# Designing a nanobody against RNA polymerase subunit sigma-70

The target was RNA polymerase subunit sigma-70 from Actinomycetes, possibly a single domain of it: MAVETTEYLGMLRRMIRAAGRRVADADELEMAALLDLRDELEAAVRLAVLGQRATLGRSWAWVGSALGITRQAAQQRYGRTTPTKETE

The starting nanobody, numbered sequentially rather than by an antibody scheme, was: QVQLVESGGGLVQPGGSLRLSCVASGFTFSRRYKNVMGWFRQAPGKEREGLSLILLDGPAVTSYSDSVKGRFTISRDNAKNTVYLQMNSLKPEDTAVYYCVAYKVGASVEYEYWGQGTQVTVSS

Folding the sequences together gives this model.
């Protein structure tokens, strides 16, 4: 059965906390793996911001408030112009 | 060159339906990014409005603006590099230029590509 988003995020938070405790006395490979999870989470946040901005029409002020940063910081971190590189 | 080409626009009566297509060419998907496509529209004198997004990688996760939820359906055909917007129960307020958009979303950077647009006119 489908899990509510709030419940899903609570489960994820508990797993992330457990991962931190486990990696605290692990080796270099587990440390690197934890940092990869940080990058995955940041990409997930960026995707969520895209959805909030694109389909729900949220302002950069709203994004800033939701993320606990200023409007300018939100726009600088998550806003961008269209790139022109299409090769490579 | 990256190109997004919309088609399927035109004139339709209120209550009617249209299906828009967007074919992506020159757009190389990278496993490093979450790849997203979607639709925006812009009516005369109004700001551009996001309508729907669809995730191209893995399960087809979709989102919709409240203004079109329940009436419009986004779908994809990754084999053809194509995304569709099925528009049902059209209203005069849906009259606009409809744009296909694509995003590559990474941890620290996001790339954004736009089509030229296709006109949809809902009029009796």
């Amino acid at each position: 059965m489908a899990v509510e988003t709030t419940e899903y995020l609570g489960m994820l938070r508990r797993m992330i906390r457990a991962a931190g405790r486990r990696v605290a006395d692990a080796d270099e490979l587990e440390m690197a793996a934890l940092l990869d999870l940080r990058d995955e989470l940041e990409a997930a946040v960026r995707l969520a911001v895209l959805g909030q901005r694109a389909t729900l029409g949220r302002s950069w002020a709203w994004v800033g408030s939701a993320l606990g940063i200023t409007r300018q910081a939100a726009q600088q971190r998550y806003g961008r112009t269209t790139p022109t590189k299409e090769t490579e | 060159q990256v190109q997004l080409v919309e088609s399927g626009g035109g004139l339709v009566q209120p209550g009617g339906s249209l299906r828009l297509s967007c074919v992506a060419s020159g757009f190389t998907f990278s496993r490093r990014y979450k790849n997203v496509m979607g639709w925006f529209r812009q009516a005369p004198g109004k700001e551009r409005e996001g309508l729907s997004l669809i995730l191209l990688d893995g399960p087809a996760v979709t989102s919709y603006s409240d203004s079109v939820k329940g009436r419009f359906t986004i779908s994809r055909d990754n084999a053809k590099n194509t995304v569709y917007l099925q528009m049902n129960s059209l209203k005069p307020e849906d009259t606009a230029v409809y744009y296909c958009v694509a995003y590559k979303v990474g941890a620290s950077v996001e790339y954004e590509y736009w089509g030229q647009g296709t006109q949809v006119t809902v009029s009796s």

Every structure and binding outcome here was predicted by computation, and none was measured in an experiment.

Round 1. For Glu110→Met and Glu112→Gln in the binder's CDR3, the predicted binding verdict was favorable. Glu110 had only grazed target Arg46, Leu50 and Arg80, whereas Met110 packed against Leu50 and Thr81 and made a backbone-to-backbone hydrogen bond with Thr82. Gln112 stayed in light contact, and binder Ser63 gained packing against target Thr55. A nonpolar side chain probably suited the leucine better than a carboxylate, though neither substitution was tested alone. This variant became the current lead.

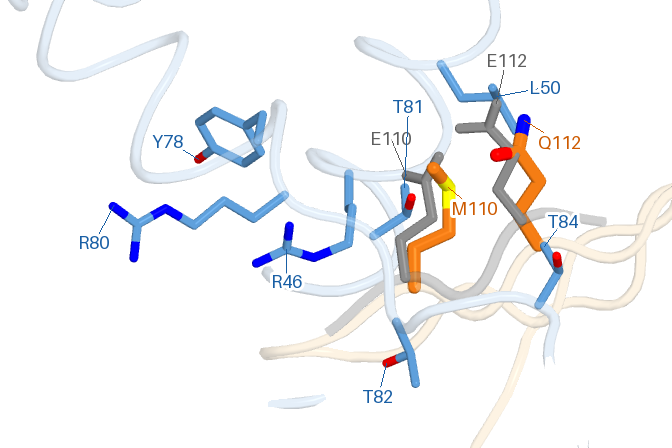
Glu110→Met and Glu112→Gln, with old side chains in gray, new ones in orange, and target residues including Leu50, Thr81 and Thr82 in blue. In every panel, a dashed line is a polar contact in that particular model; the description keeps to bonds found in a majority of the models.

Round 2. With Tyr111→Asn and Gln112→Asn, the design was expected to fall behind the current lead. Tyr111 had rested against target Thr82, but Asn111 found no lasting partner, and Asn112 merely brushed the target loop. Binder Lys34 also lost its packing against target Leu47. Trading a broad ring for a short amide plausibly removed useful contact surface.

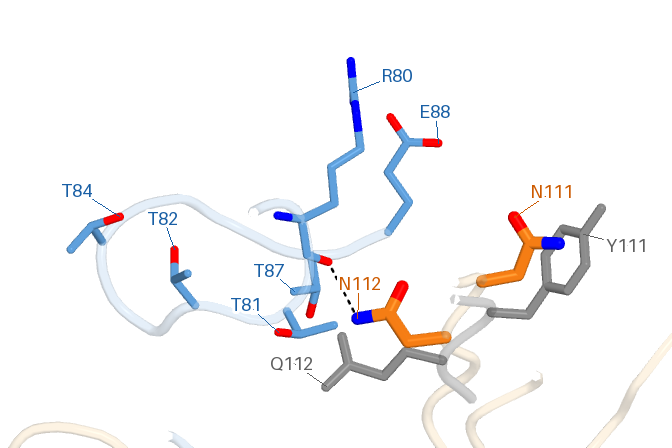
Tyr111→Asn and Gln112→Asn, with target residues including Arg80, Thr81 and Thr82.

Round 3. The Tyr103→Thr and Ala107→Pro variant was compared with the current lead, and its predicted binding was worse. Binder position 103 still met target Leu50, while Pro107 kept alanine's contact with target Asp39 and added a backbone hydrogen bond to Arg46. These contacts did not explain the decline, although threonine may have covered the leucine less fully than tyrosine.

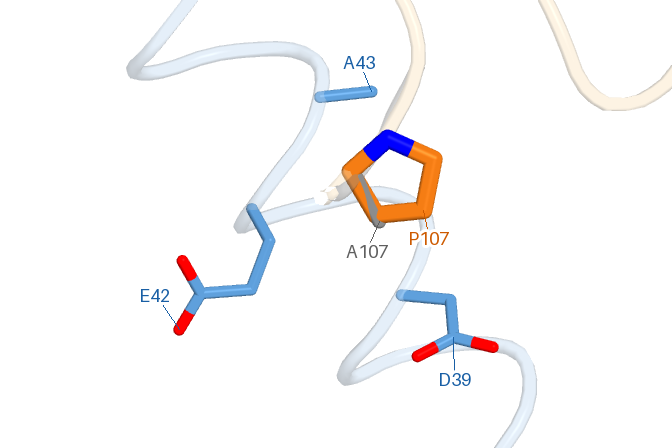
Ala107→Pro, with target Asp39, Glu42 and Ala43.

Round 4. For Tyr103→Val and Tyr113→His, the computed verdict was unfavorable. Val103 preserved the contact with target Leu50, and His113 settled against target Thr84, which Tyr113 had hardly reached. Shrinking residue 103 was the feature shared with the previous round, suggesting that how much surface a side chain buries can matter even when its partner stays the same.

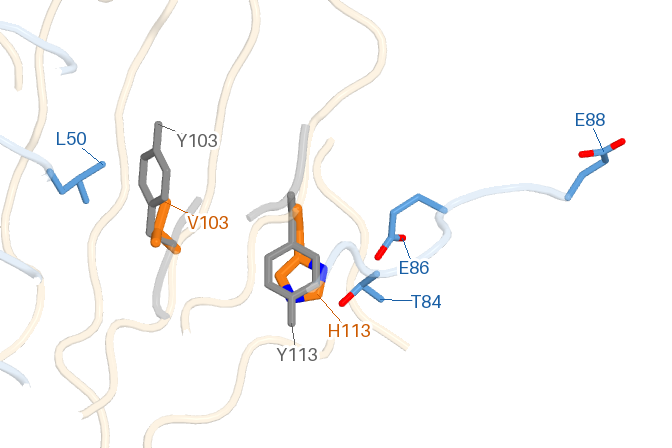
Tyr103→Val and Tyr113→His, with target Leu50, Thr84, Glu86 and Glu88.

Round 5. With Val105→Ile and Gln112→Glu, binding was expected to come out about level with the current lead. Ile105 lay against target Arg46 and Leu47, as valine had. Glu112 turned a light touch on target Thr81 into packing and a hydrogen bond. However, binder Lys34 lost its packing with target Leu47, and binder Gly106 its backbone hydrogen bond to target Arg46. Gains and losses may have cancelled, and the pair was not kept.

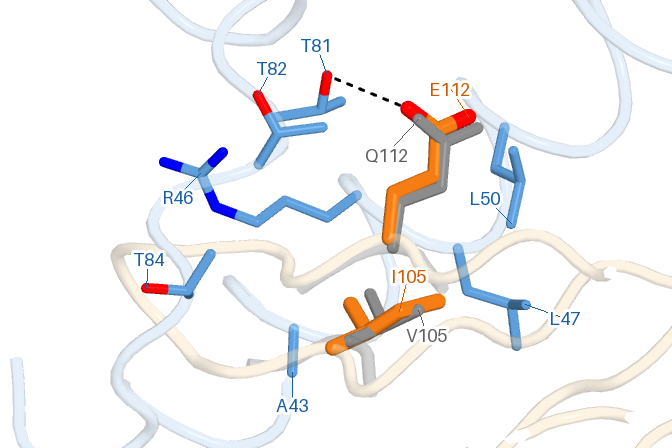
Val105→Ile and Gln112→Glu, with target residues including Arg46, Leu47 and Thr81.

Round 6. The Val36→Trp and Val109→Asp variant was predicted to bind far worse than the current lead. Both valines had been marginal contacts, Val36 near target Leu47 and Val109 near target Arg46 and Thr82. The variant could not be placed reliably on the target, so its contacts were unknown. Crowding by tryptophan or an awkward new charge in CDR3 were both possible causes.

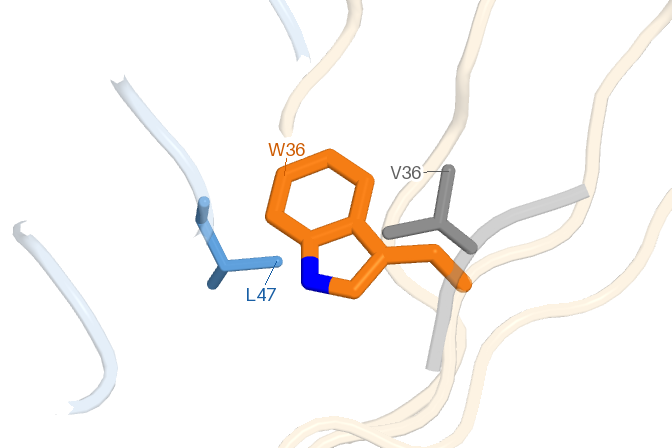
Val36→Trp, with target Leu47.

Round 7. For Leu55→Ile and Tyr103→Arg, the predicted verdict was strongly unfavorable. Leu55 in the binder's CDR2 had skimmed target Leu47, and Tyr103 had leaned on target Leu50. No dependable binding arrangement emerged afterward. Putting a charge beside a nonpolar leucine seemed the likelier problem, but isoleucine branches closer to the backbone than leucine and could have disturbed CDR2.

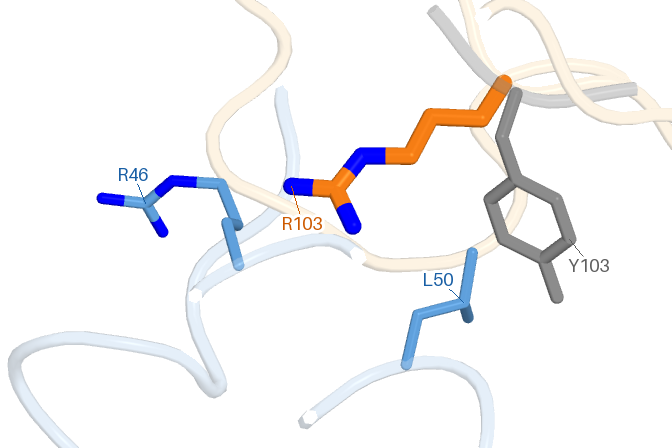
Tyr103→Arg laid onto the earlier design's pose, with target Arg46 and Leu50.

Round 8. With Leu53→Thr and Tyr103→Gly, the design was expected to land far behind the current lead. Both original binder residues had pressed against target Leu50, with Leu53 also reaching target Thr55, and the variant's placement was uncertain. Threonine is smaller and more polar than leucine, and glycine has no side chain, so together they probably stripped much of the nonpolar cover from this patch.

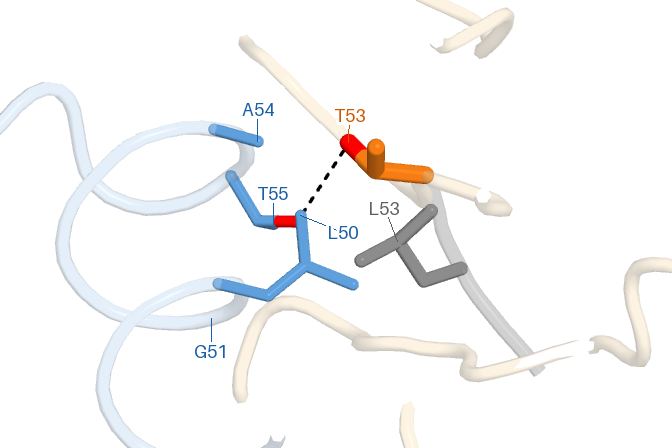
Leu53→Thr, with target Leu50, Gly51, Ala54 and Thr55.

Round 9. The Tyr103→Ile and Gln112→Ser variant was set against the current lead, and its modelled binding was worse. Ile103 still contacted target Leu50, and Ser112 packed against target Pro83 in place of glutamine's faint loop contacts. Binder Ser63 lost its packing with target Thr55. If position 103 was responsible, hydrophobic character alone did not replace the size and shape of tyrosine.

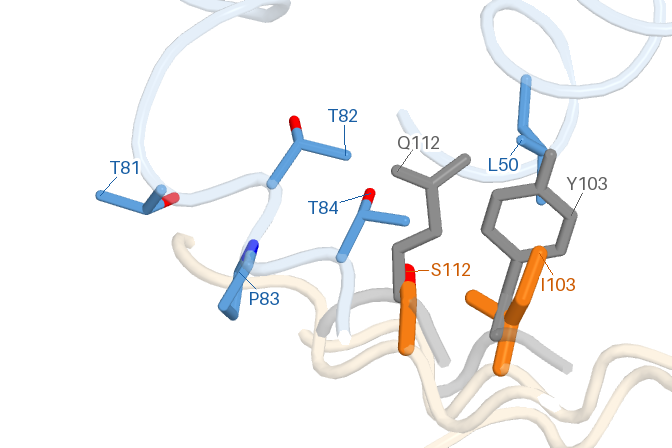
Tyr103→Ile and Gln112→Ser, with target residues including Leu50 and Pro83.

Round 10. For Tyr103→Gln and Gly106→Lys, the computed verdict was strongly unfavorable. Tyr103 had covered target Leu50 and the Gly106 backbone had hydrogen-bonded to target Arg46, but the new complex was too uncertain to read. Glutamine offers less nonpolar surface, and lysine cannot easily adopt every backbone shape open to glycine, so either substitution might have unsettled CDR3.

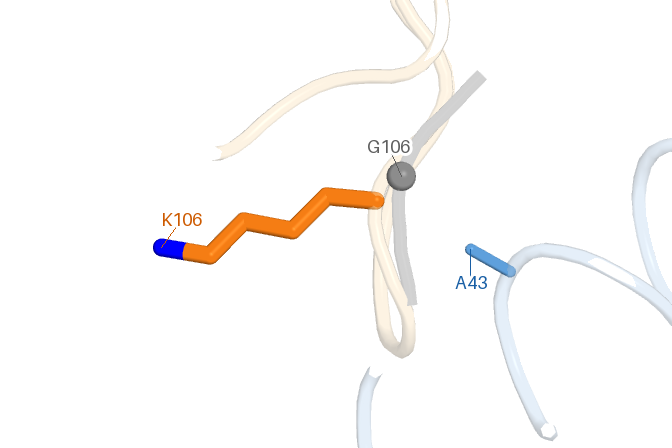
Gly106→Lys, with target Ala43.

Round 11. With Ala107→Pro and Ser108→Asn, binding was expected to roughly match the current lead. Binder position 107 still touched target Asp39, and position 108 kept its hydrogen bond to target Arg46. That bond came from the backbone, which may explain why another small polar side chain was tolerated. The current lead stayed in place.

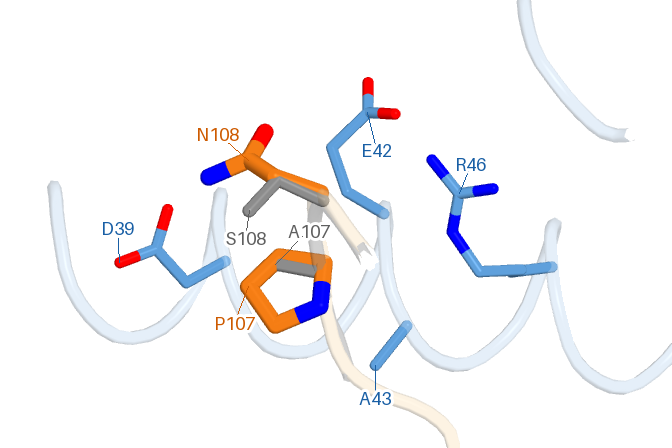
Ala107→Pro and Ser108→Asn, with target Asp39, Glu42, Ala43 and Arg46.

Round 12. The Val36→Tyr and Leu55→Tyr variant was judged far worse than the current lead in predicted binding. Both binder residues had made only glancing contact with target Leu47, and the two tyrosines yielded no trustworthy complex. A light contact need not mean there is room to fill: the rings may have crowded the target helix or the nanobody's own loops.

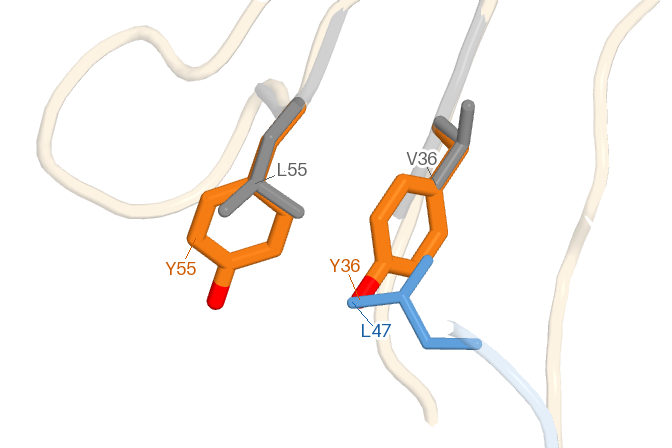
Val36→Tyr and Leu55→Tyr laid onto the earlier design's pose, with target Leu47.

Round 13. For Val105→His and Ser108→Gln, the modelled verdict was strongly unfavorable. Val105 had nestled against target Arg46 and Leu47, while the Ser108 backbone bonded to the same arginine. No new contacts could be assigned with confidence. Isoleucine had been accommodated at 105, so histidine's polar ring was a plausible misfit, though the longer side chain at 108 could also have contributed.

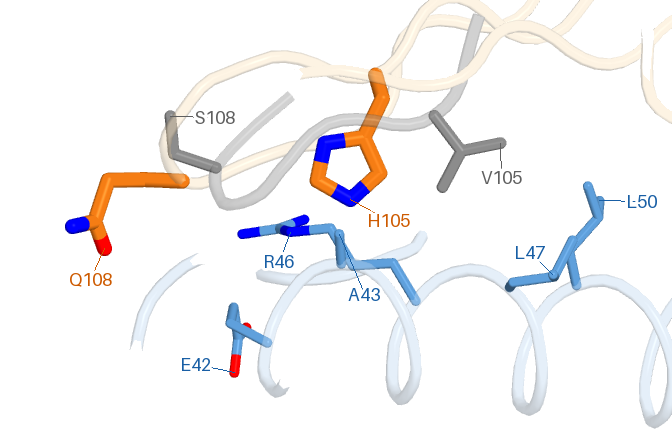
Val105→His and Ser108→Gln, with target residues including Arg46 and Leu47.

Round 14. With Ala107→Gln and Tyr111→His, the design was expected to trail the current lead. Gln107 retained the contact with target Asp39 and added Glu42, while His111 stayed against target Thr82. The contacts gave no clear explanation. Still, this decline and that of round 2 both involved replacing Tyr111, hinting that its larger ring was useful.

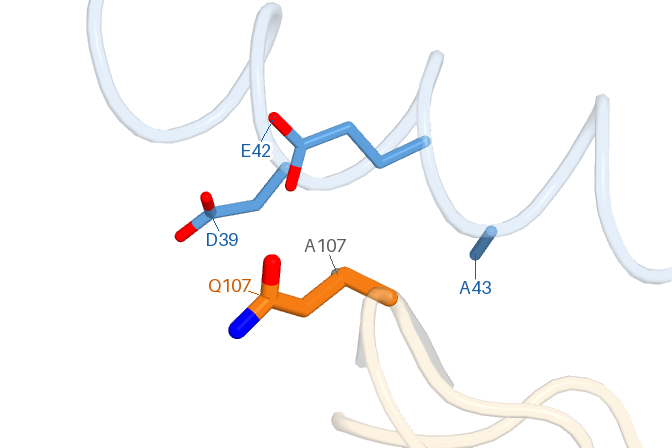
Ala107→Gln, with target Asp39, Glu42 and Ala43.

Round 15. The Lys104→Gln and Ala107→Pro variant was compared with the current lead, and its predicted binding was about equivalent. Neither lysine nor glutamine at 104 engaged the target consistently, and proline met target Asp39 just as alanine had. Binder Leu53 gained contact with target Ala54. So little change at the interface fitted the outcome, and the pair was not adopted.

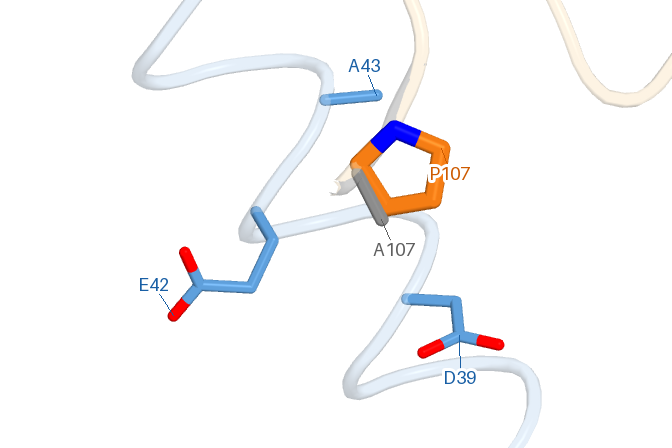
Ala107→Pro, with target Asp39, Glu42 and Ala43.

Round 16. For Val105→Ile and Tyr113→Leu, the predicted verdict was favorable. Ile105 kept valine's target partners, Arg46 and Leu47, and Leu113 only brushed target Thr84, like tyrosine before it. The gain appeared next door, where binder Gln112 formed backbone-to-backbone hydrogen bonds with target Thr82 and Thr84, plus a further bond from its backbone to Thr84. Since Ile105 had brought no net gain alongside Glu112 in round 5, Leu113 may have helped the chains align, but this was not isolated. Both substitutions entered the current lead.

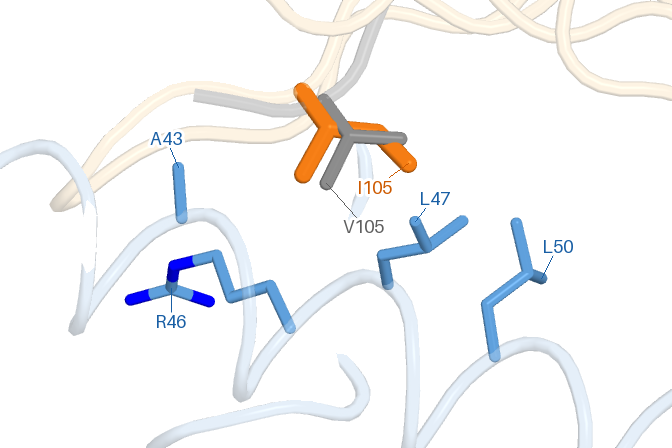
Val105→Ile, with target Ala43, Arg46, Leu47 and Leu50.

Round 17. With Lys34→Tyr and Gln112→Leu, the design was expected to fall far behind the current lead. Binder Lys34 had formed a salt bridge with target Glu40 and lain along Ala43, Ala44 and Leu47. Gln112 had hydrogen-bonded to target Thr81 in addition to its backbone pairing. The variant had no reliable placement, and because both substitutions removed polar groups, this round alone could not tell their effects apart.

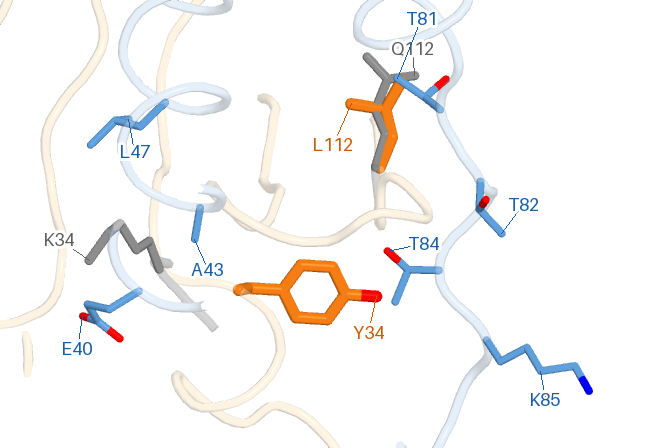
Lys34→Tyr and Gln112→Leu laid onto the earlier design's pose, with target residues including Glu40, Leu47, Thr81 and Thr84.

Round 18. The Lys34→Tyr and Ala107→Pro variant was predicted to bind better than the current lead. Tyr34 gave up the salt bridge but kept the packing against target Ala43, Ala44 and Leu47, a nonpolar patch suited to a ring. Binder Arg32 took over the bridge to target Glu40, and binder Tyr33 gained packing against target Asp39 and Glu40. Pro107 retained alanine's contact with target Asp39 and backbone bond to Arg46, though not its contact with Glu42. Binder Gln112 lost its extra bond to target Thr84 but kept the backbone pairing. Tyr34 was evidently acceptable here, which pointed to Leu112 as the likelier problem in round 17, unless proline was compensating. Both substitutions were carried forward.

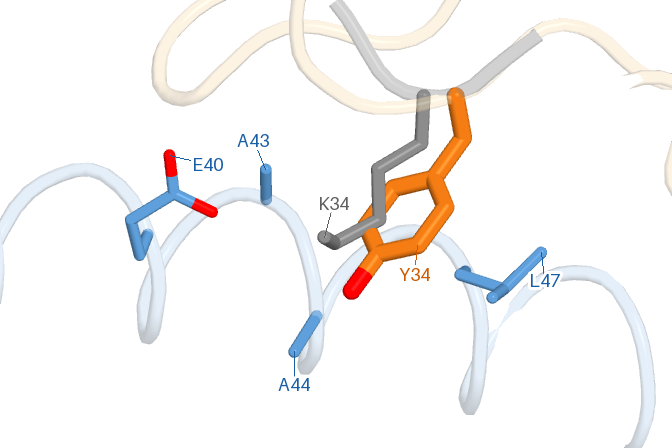
Lys34→Tyr, with target Glu40, Ala43, Ala44 and Leu47.

The best design overall came from round 18: QVQLVESGGGLVQPGGSLRLSCVASGFTFSRRYYNVMGWFRQAPGKEREGLSLILLDGPAVTSYSDSVKGRFTISRDNAKNTVYLQMNSLKPEDTAVYYCVAYKIGPSVMYQLWGQGTQVTVSS

It carried Lys34→Tyr, Val105→Ile, Ala107→Pro, Glu110→Met, Glu112→Gln and Tyr113→Leu. Its predicted binding was far better than that of the starting nanobody, and confidence in its modelled interface was moderate.

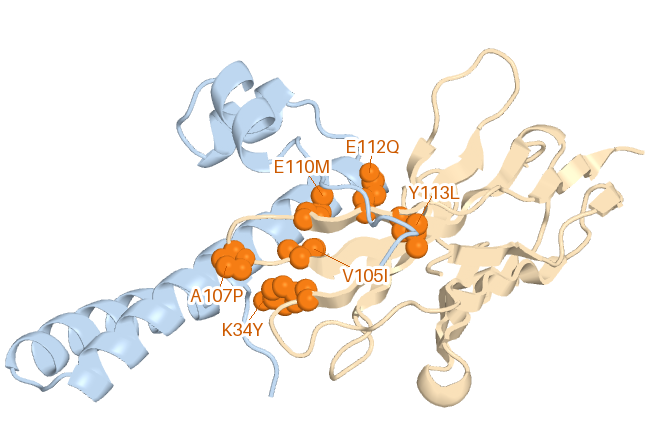
The whole final complex, with the target in pale blue, the binder in pale orange, and side chains that differ from the start as orange spheres.

The predictions favored a binder that covered the target's nonpolar helical surface. Binder Tyr103, Leu53 and Met110 gathered around target Leu50, while binder Tyr34 and the branched Ile105 met target Leu47. Framework residues Phe40, Ser63 and Ser65 extended the interface to target Ala54 and Thr55.

They also favored polar partners around that surface: a positive side chain for target Glu40, finally binder Arg32, and compact residues at binder 107 and 108 whose backbones could bond to target Arg46. Along the target loop from Thr81 to Thr84, the preferred arrangement was backbone pairing through binder 110 and 112, with tyrosine at 111 and a long polar side chain such as glutamine at 112.

Substitutions always came in pairs, so cautions about single positions remained inferences. Every variant that replaced binder Tyr103 or Tyr111 was predicted to bind worse. The predictions also argued against bulky aromatics at binder 36 and 55, and against the pairs containing threonine at 53, histidine at 105, lysine at 106, aspartate at 109 or leucine at 112.